Biochemist: The target is a PRC-barrel domain-containing protein from Nitrososphaerota: MDWKEISNSKKVVRASDQRLCGNVFAEYNENIIVIQGVEIKSREYMIPKSKVDHYDGKEVYLSIPYDKLSEFDF

The starting antibody Fv, numbered sequentially along each chain, is: VH: EVQLVQSGAEVKKPGASVKVSCKASGFTFTKSFMHWVRQRPGQGLEWIGWIYLRLGFIMFDPKFQGKARITVDASISTAYLELSRLRSDDTAVYYCSREGLEYWGQGTLVTVSS VL: AVVMTQTPLSLPVTLGQPASISCKSSQSLLLSDGEYDLNWFQQRPGQSPKRLIYLGAKRSSGVPDRFSGSGSGTDFTLKISRVEAEDLGVYYCWQVSNLLGTFGQGTKLEIK

This is the structural model for those sequences.
């Protein structure tokens, strides 16, 4: 998985239930930094790479449902 | 009380660099974005870029890519905008702003003339 | 990048009368929760900009209720129900929903 391309292109991230999680901003060791929303309403997540299910060339899909994202709030 | 206080006016020659500071008080410095915006004489507002202060992520308008730099010194709650290879059309007031552009610095006039 | 187009660029007004400023975006500003990332700013001569409206229609703290924002999709409007002398200045729309911010060109509100 080409994390440099994914983060440089700010690829979209979706939860296992297909809900929008935001965009990949960076790779940081064994994690990815995902930011959801505009500045006023943004949420920031540090998601382990182990929670990424796949990348289809357009979007990143997580193995966790959307309602679990708060566990990765940082 | 929330404040953004910027450094004083600068006069520069073409080809020089300038570094404008923006000191924040009354904020949790690392919890938000900071924007830089300029306004050339008699013209509208131009967005330069933002920094996400917590992790140092930076985005620029393409026309400032390679011309502008944003840095921070979190120990003194201060961000910096540096512009290189100044031209006369870089003459402007430069603003910092935070919290969805709710809070603005007082502006810093940078004059570039031969 | 998202282009923000304001009309008119100059708006002569009579005090006590309504005023209306249009902002059109080249892309939808719709957010995932149904609000719009469209913001309005006022700049009086010699002053820093002041935010009036955010998220399409919310007034910032201390902004009089004669200011209102409306619109959807790509078409947005700032209205002043009764113009006062303190409202003279330049008005800008703004968005950052696609990670890159853009201002409109500005609309100068001035006395006829």
């Amino acid at each position: 998985m080409d994390w440099k391309e994914i983060s440089n292109s700010k690829k979209v991230v979706r939860a296992s239930d297909q809900r929008l999680c935001g965009n990949v901003f960076a790779e940081y060791n064994e994690n990815i930094i995902v930011i959801q929303g505009v500045e006023i309403k943004s949420r920031e997540y540090m998601i382990p790479k182990s929670k990424v299910d796949h990348y289809d060339g357009k979007e990143v899909y997580l193995s966790i449902p959307y309602d679990k994202l708060s566990e990765f709030d940082f | 009380e929330v404040q953004l206080v910027q450094s004083g006016a600068e006069v520069k020659k073409p080809g020089a660099s300038v570094k404008v500071s923006c000191k924040a008080s009354g904020f949790t410095f690392t919890k938000s974005f900071m924007h830089w915006v300029r306004q050339r004489p008699g013209q509208g507002l131009e967005w330069i870029g933002w920094i996400y202060l917590r992790l140092g992520f930076i985005m620029f308008d393409p026309k400032f890519q390679g011309k502008a730099r944003i840095t921070v010194d979190a120990s003194i709650s201060t961000a910096y905008l540096e512009l290189s290879r100044l031209r006369s059309d870089d003459t402007a007031v430069y603003y910092c702003s935070r919290e969805g552009l709710e809070y603005w610095g007082q502006g810093t006039l940078v004059t570039v003339s031969s | 990048a998202v282009v923000m187009t304001q009309t008119p660029l100059s708006l002569p007004v009579t005090l006590g009368q309504p005023a209306s400023i249009s902002c059109k975006s080249s892309q939808s500003l719709l957010l995932s929760d149904g609000e719009y990332d469209l913001n309005w700013f006022q700049q009086r001569p010699g002053q820093s900009p002041k935010r009036l409206i955010y998220l399409g229609a919310k007034r910032s703290s201390g902004v009089p209720d004669r200011f209102s924002g409306s619109g959807s999709g790509t078409d947005f409007t700032l209205k002043i129900s009764r113009v006062e002398a303190e409202d003279l200045g330049v008005y800008y729309c703004w968005q950052v929903s696609n990670l890159l911010g853009t201002f409109g060109q500005g609309t100068k509100l001035e006395i006829k």

Structural biologist: All structures and outcomes here are computed predictions, with no laboratory measurement behind them.

Biochemist: Is the design with heavy L55Y and light L99R a stronger or weaker binder than the start?

Structural biologist: Weaker, by prediction. Heavy Leu55 rests against the target's Ile33 and Phe74, and light Leu99 against its Lys10 and Phe25. The variant has no reliable pose. Arginine might repel Lys10, but either mutation could be responsible, so the start remains our reference.

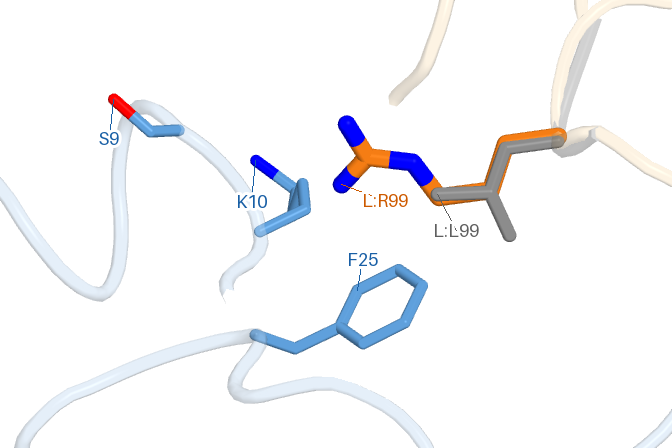
Light L99R, overlaid on the earlier pose near Ser9, Lys10 and Phe25, with the old side chain gray, the new one orange and target residues blue. Only one of the repeated predictions is pictured each time, with dashes for its possible hydrogen bonds; only those that persist from model to model count as bonds in the text.

Biochemist: Would heavy F33M be a step backward?

Structural biologist: Yes, predicted binding worsens sharply. Phe33, in heavy CDR1, lies against the target's Glu39. With methionine the complex cannot be placed with confidence, which suggests that a flexible chain is a poor substitute for the flat ring.

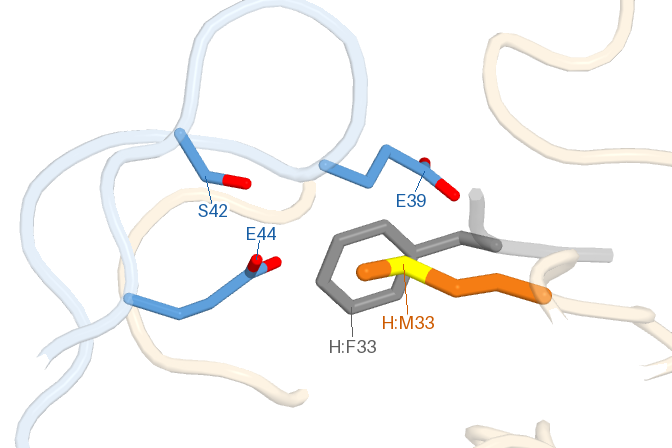
Heavy F33M near the target's Glu39, Ser42 and Glu44.

Biochemist: Would you expect heavy F33N with light L99V to destabilise the complex?

Structural biologist: Yes, it is likely destabilised. Smaller side chains replace the ring beside target Glu39 and the leucine on Lys10 and Phe25. Lost packing is plausible, but the pose is too uncertain to tell.

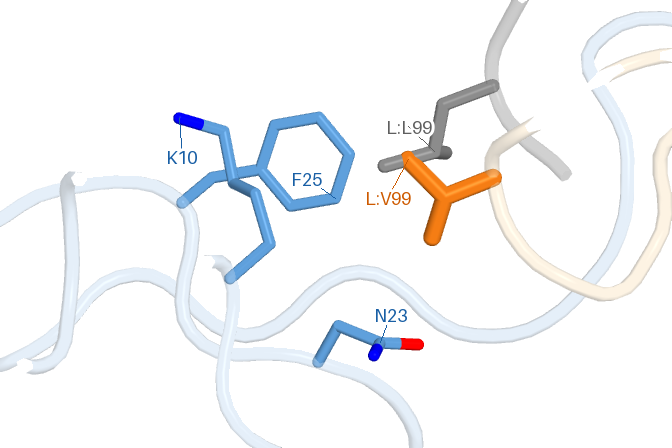
Light L99V near the target's Lys10, Asn23 and Phe25.

Biochemist: In what direction, if any, would heavy L55I with light Y54K move binding?

Structural biologist: Neither way; predicted binding stays about level. Heavy Ile55 keeps target Phe74 but loses Ile33, while light Lys54, in the framework, touches target Ile40 as the tyrosine does. New contacts elsewhere with Phe74 and Val38 may compensate. The reference is unchanged.

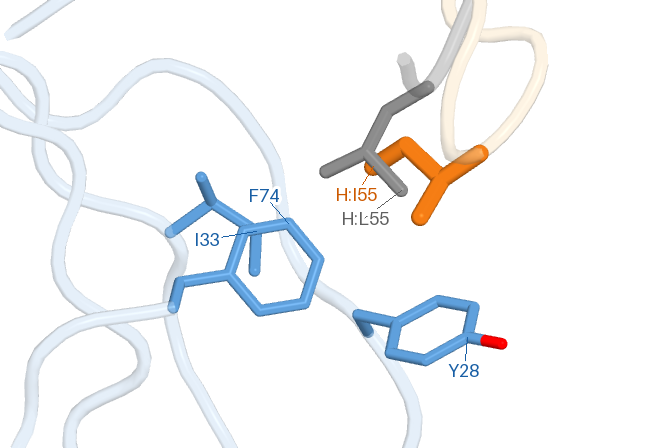
Heavy L55I near the target's Tyr28, Ile33 and Phe74.

Biochemist: Does heavy F57Y make this a weaker binder?

Structural biologist: Yes, the prediction is weaker. Phe57, in heavy CDR2, covers the target's Phe25, Ala26 and Ile33, and tyrosine keeps only the first two. Its hydroxyl may sit poorly on this nonpolar strand surface.

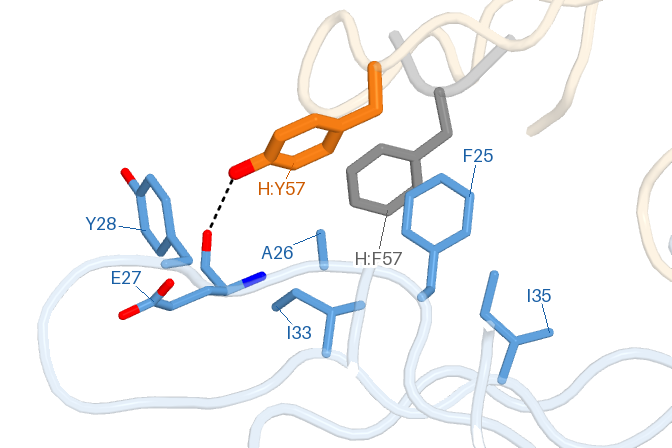
Heavy F57Y near the target's Phe25, Ala26 and Ile33.

Biochemist: Is heavy M59Y stronger or weaker than the reference?

Structural biologist: Stronger, as modelled. Met59 in heavy CDR2 touches only target Lys10. Tyrosine keeps that contact, leans on Phe25 and hydrogen-bonds to its backbone, so both ring and hydroxyl appear useful. Other binder residues gain contacts with target Tyr28 and Ile35. This becomes the reference.

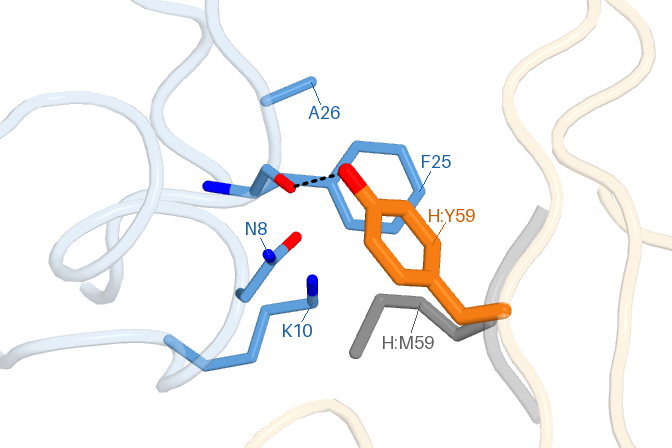
Heavy M59Y near the target's Lys10, Phe25 and Ala26, with the old binder overlaid on the new pose.

Biochemist: Would heavy F33R with heavy F57V set us back?

Structural biologist: Yes, binding is predicted to worsen. Arg33 hydrogen-bonds to target Ser42 and the Glu39 backbone and forms a salt bridge with Glu44, but gives up the ring's contacts with Phe25 and Ile35. Val57 keeps Phe25 and loses Ala26 and Tyr28. The polar gains apparently cannot repay the combined loss of packing.

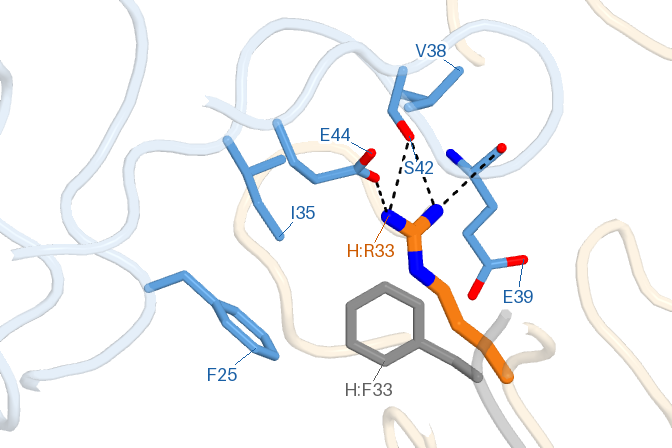
Heavy F33R near the target's Phe25, Ile35, Glu39, Ser42 and Glu44.

Biochemist: Is heavy G100P likely to destabilise the complex?

Structural biologist: Yes, severely, in the prediction, and no dependable pose emerges. Gly100 in heavy CDR3 hydrogen-bonds to target Glu39 through its backbone. Proline lacks an amide hydrogen and stiffens the loop, and either feature could break that bond.

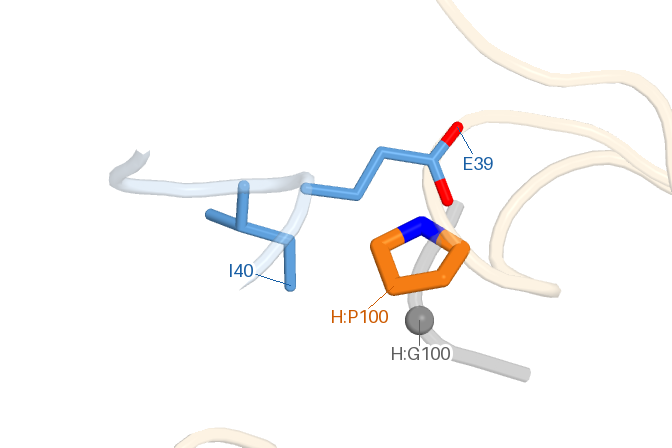
Heavy G100P near the target's Glu39 and Ile40.

Biochemist: Which way would light S32R move binding?

Structural biologist: Downward, in the model. Ser32 in light CDR1 touches target Leu20. Arginine reaches Gln36 and hydrogen-bonds to Tyr66, but brings its charge close to the target's Arg19. That repulsion, along with contacts lost elsewhere at Phe25, Ile35 and Lys10, may explain the drop.

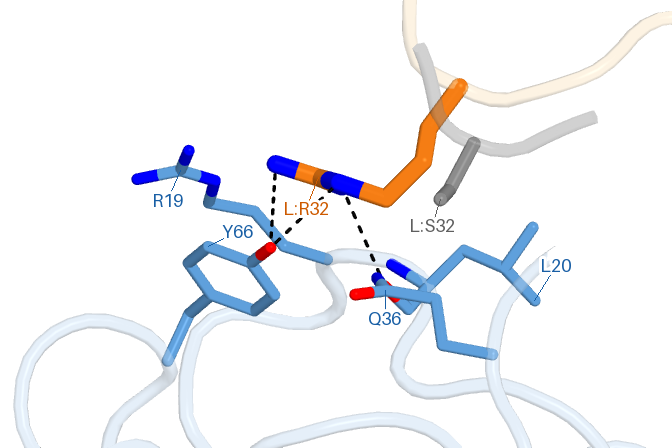
Light S32R near the target's Arg19, Leu20, Gln36 and Tyr66.

Biochemist: I wonder whether light D33W weakens binding.

Structural biologist: It is predicted to be much stronger, in fact. Asp33 in light CDR1 forms a salt bridge with target Lys41, whereas tryptophan spreads across Gln36, Lys41 and Arg43. Those long side chains offer surface for a broad ring, probably worth more than one exposed ion pair. Heavy Phe33 and Trp50 also gain target Val38. This is the new reference.

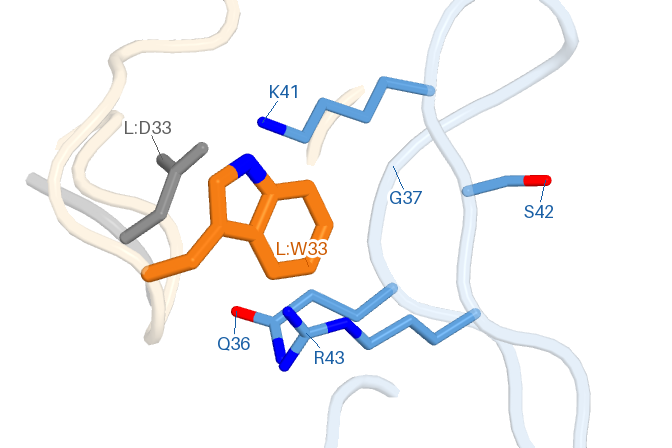
Light D33W near the target's Gln36, Lys41 and Arg43.

Biochemist: Is the design with light E35D and light N98T stronger or weaker?

Structural biologist: Stronger, by prediction, and both mutations carry forward. The shorter Asp35 keeps the salt bridge to target Lys41, and Thr98 in light CDR3 only grazes Lys10 and Asn23, as asparagine does. Light Ser32 trades its hydrogen bond to target Tyr66 for one to the Leu20 backbone, but the contacts don't clearly explain the gain.

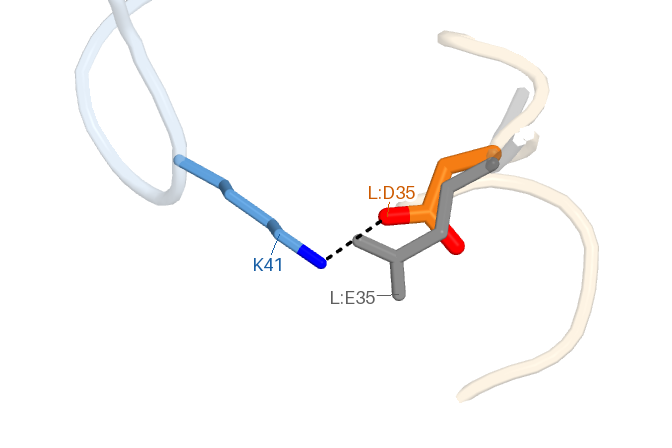
Light E35D beside the target's Lys41.

Biochemist: Would light D37Y with light S97F be a step backward?

Structural biologist: No, a predicted step forward. Asp37 in light CDR1 only brushes target Gly37 and Val38; tyrosine packs against both, adds Ile40 and hydrogen-bonds to the Val38 backbone. In light CDR3, Ser97 skims target Asn23, whereas phenylalanine reaches Leu20. Both rings seem to fill underused space, though their shares can't be separated. The pair joins the reference.

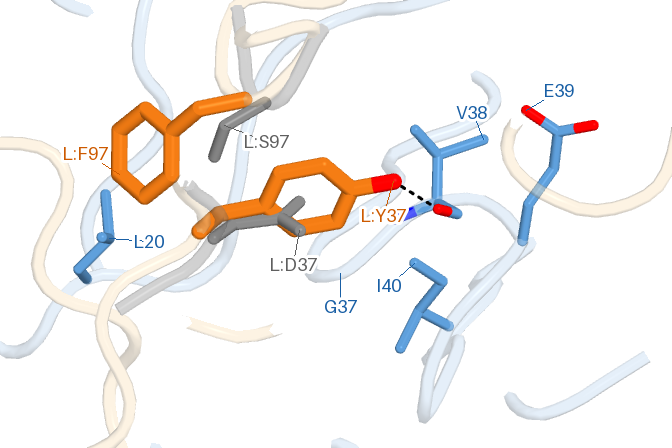
Light D37Y and S97F near the target's Leu20, Gly37, Val38 and Ile40.

Biochemist: Would you expect light L100D to destabilise the complex?

Structural biologist: Yes, it is likely to be greatly destabilised. Leu100 in light CDR3 lies against target Lys10. Aspartate might seem a natural partner for lysine, yet it makes no lasting target contact, and heavy-chain rings lose contacts with Phe25 and Tyr28. Nonpolar packing seems to matter more here.

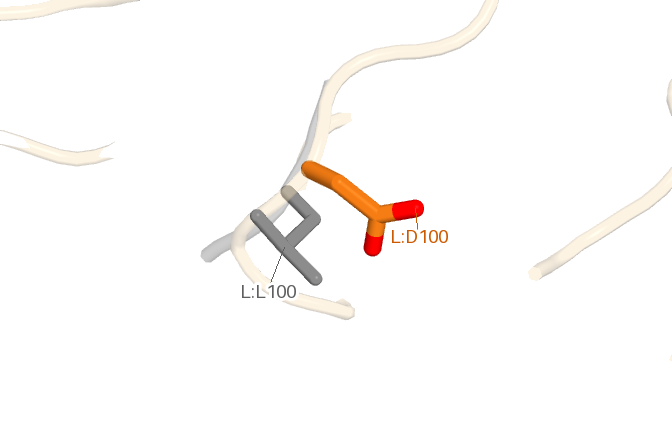
Light L100D, with the old binder overlaid on the new pose and no target residue close enough to draw.

Biochemist: Where would heavy L55I with light Y54R take binding?

Structural biologist: Far downward, as computed. Heavy position 55 meets the target only lightly with either residue, and light Arg54 still touches Ile40, so the contacts don't explain it. L55I is tolerated earlier alongside Y54K, which casts suspicion on the arginine, but the reference has changed too.

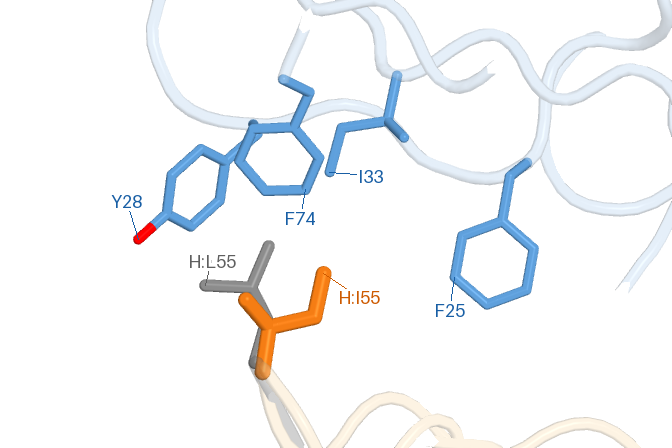
Heavy L55I near the target's Phe25, Tyr28, Ile33 and Phe74.

Biochemist: Can you tell me if light L55V makes a weaker binder?

Structural biologist: Yes, it is predicted to be weaker. Leu55 in light CDR2 spans target Ile40 and Lys41, while valine reaches only Ile40. Light Asp35 also loses its salt bridge, so leucine may help hold Lys41 in place.

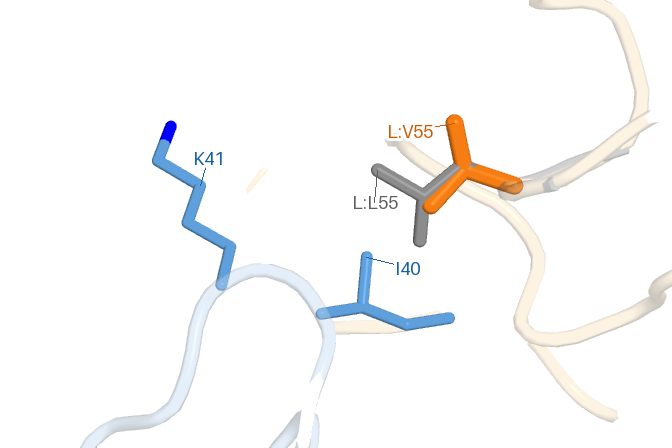
Light L55V near the target's Ile40 and Lys41.

Biochemist: Is light L31Q with light W33D stronger or weaker than the reference?

Structural biologist: Much weaker, in the prediction. Gln31 touches target Gln36 as leucine does. Asp33 regains its salt bridge to Lys41 but gives up tryptophan's packing across Gln36, Gly37, Lys41 and Arg43, and light Ser32 and Tyr37 each lose a hydrogen bond. Given the earlier D33W result, losing the ring is the likelier cause.

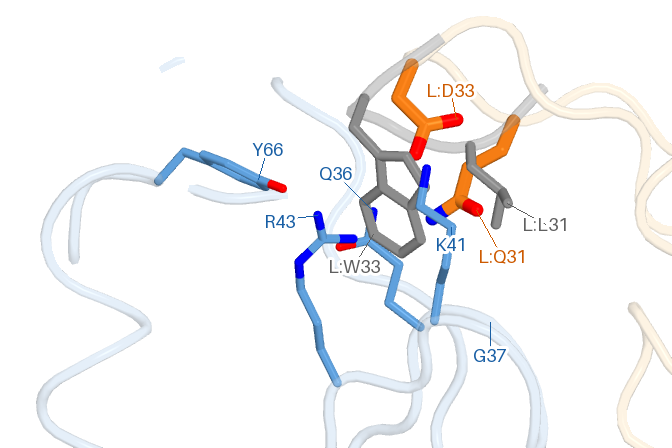
Light W33D and L31Q near the target's Gln36, Gly37, Lys41 and Arg43.

Biochemist: Would heavy Y52F be a step backward?

Structural biologist: Yes, predicted binding falls steeply. Tyr52 in heavy CDR2 rests on target Phe25 and hydrogen-bonds to Glu44. Phenylalanine touches both but cannot make that bond. Heavy His35 and Glu99 also lose their hydrogen bonds to target Glu39, suggesting that the hydroxyl helps position the wider interface.

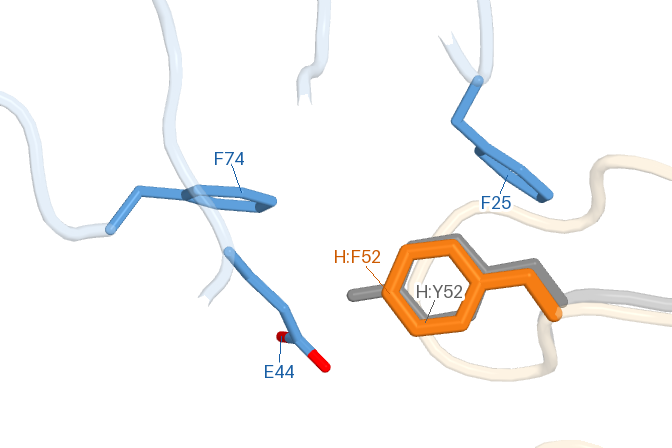
Heavy Y52F near the target's Phe25, Glu44 and Phe74.

Biochemist: Which design is best overall?

Structural biologist: The one carrying heavy M59Y and light D33W, E35D, D37Y, S97F and N98T. It is predicted to bind far better than the start, with a confidently modelled interface: VH: EVQLVQSGAEVKKPGASVKVSCKASGFTFTKSFMHWVRQRPGQGLEWIGWIYLRLGFIYFDPKFQGKARITVDASISTAYLELSRLRSDDTAVYYCSREGLEYWGQGTLVTVSS VL: AVVMTQTPLSLPVTLGQPASISCKSSQSLLLSWGDYYLNWFQQRPGQSPKRLIYLGAKRSSGVPDRFSGSGSGTDFTLKISRVEAEDLGVYYCWQVFTLLGTFGQGTKLEIK

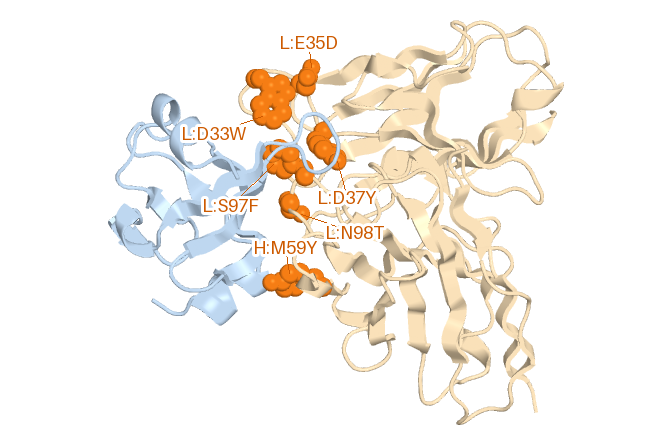
The final complex, with the target pale blue, the binder pale orange and side chains that differ from the start as orange spheres.

Biochemist: What does this target want from a binder?

Structural biologist: The predictions favor aromatic packing secured by hydrogen bonds. Around target Phe25, that means phenylalanine at heavy 33 and 57, and tyrosine at heavy 52 and 59, bonding to Glu44 and the Phe25 backbone respectively. Target Glu39 is held by heavy His35 and the backbone of heavy Glu99 and Gly100.

On the light chain, they favor tryptophan at 33 across the target's Gln36, Lys41 and Arg43, leucine at 55 and an acid at 35 beside Lys41, and leucine at 100 against Lys10. Tyr37 on the target's Val38 loop and Phe97 on its Leu20 are favored as a pair.

They disfavor proline at heavy 100, adding a hydroxyl at heavy 57 or removing the one at heavy 52, positive charge near target Arg19, and trading good packing for a hoped-for salt bridge.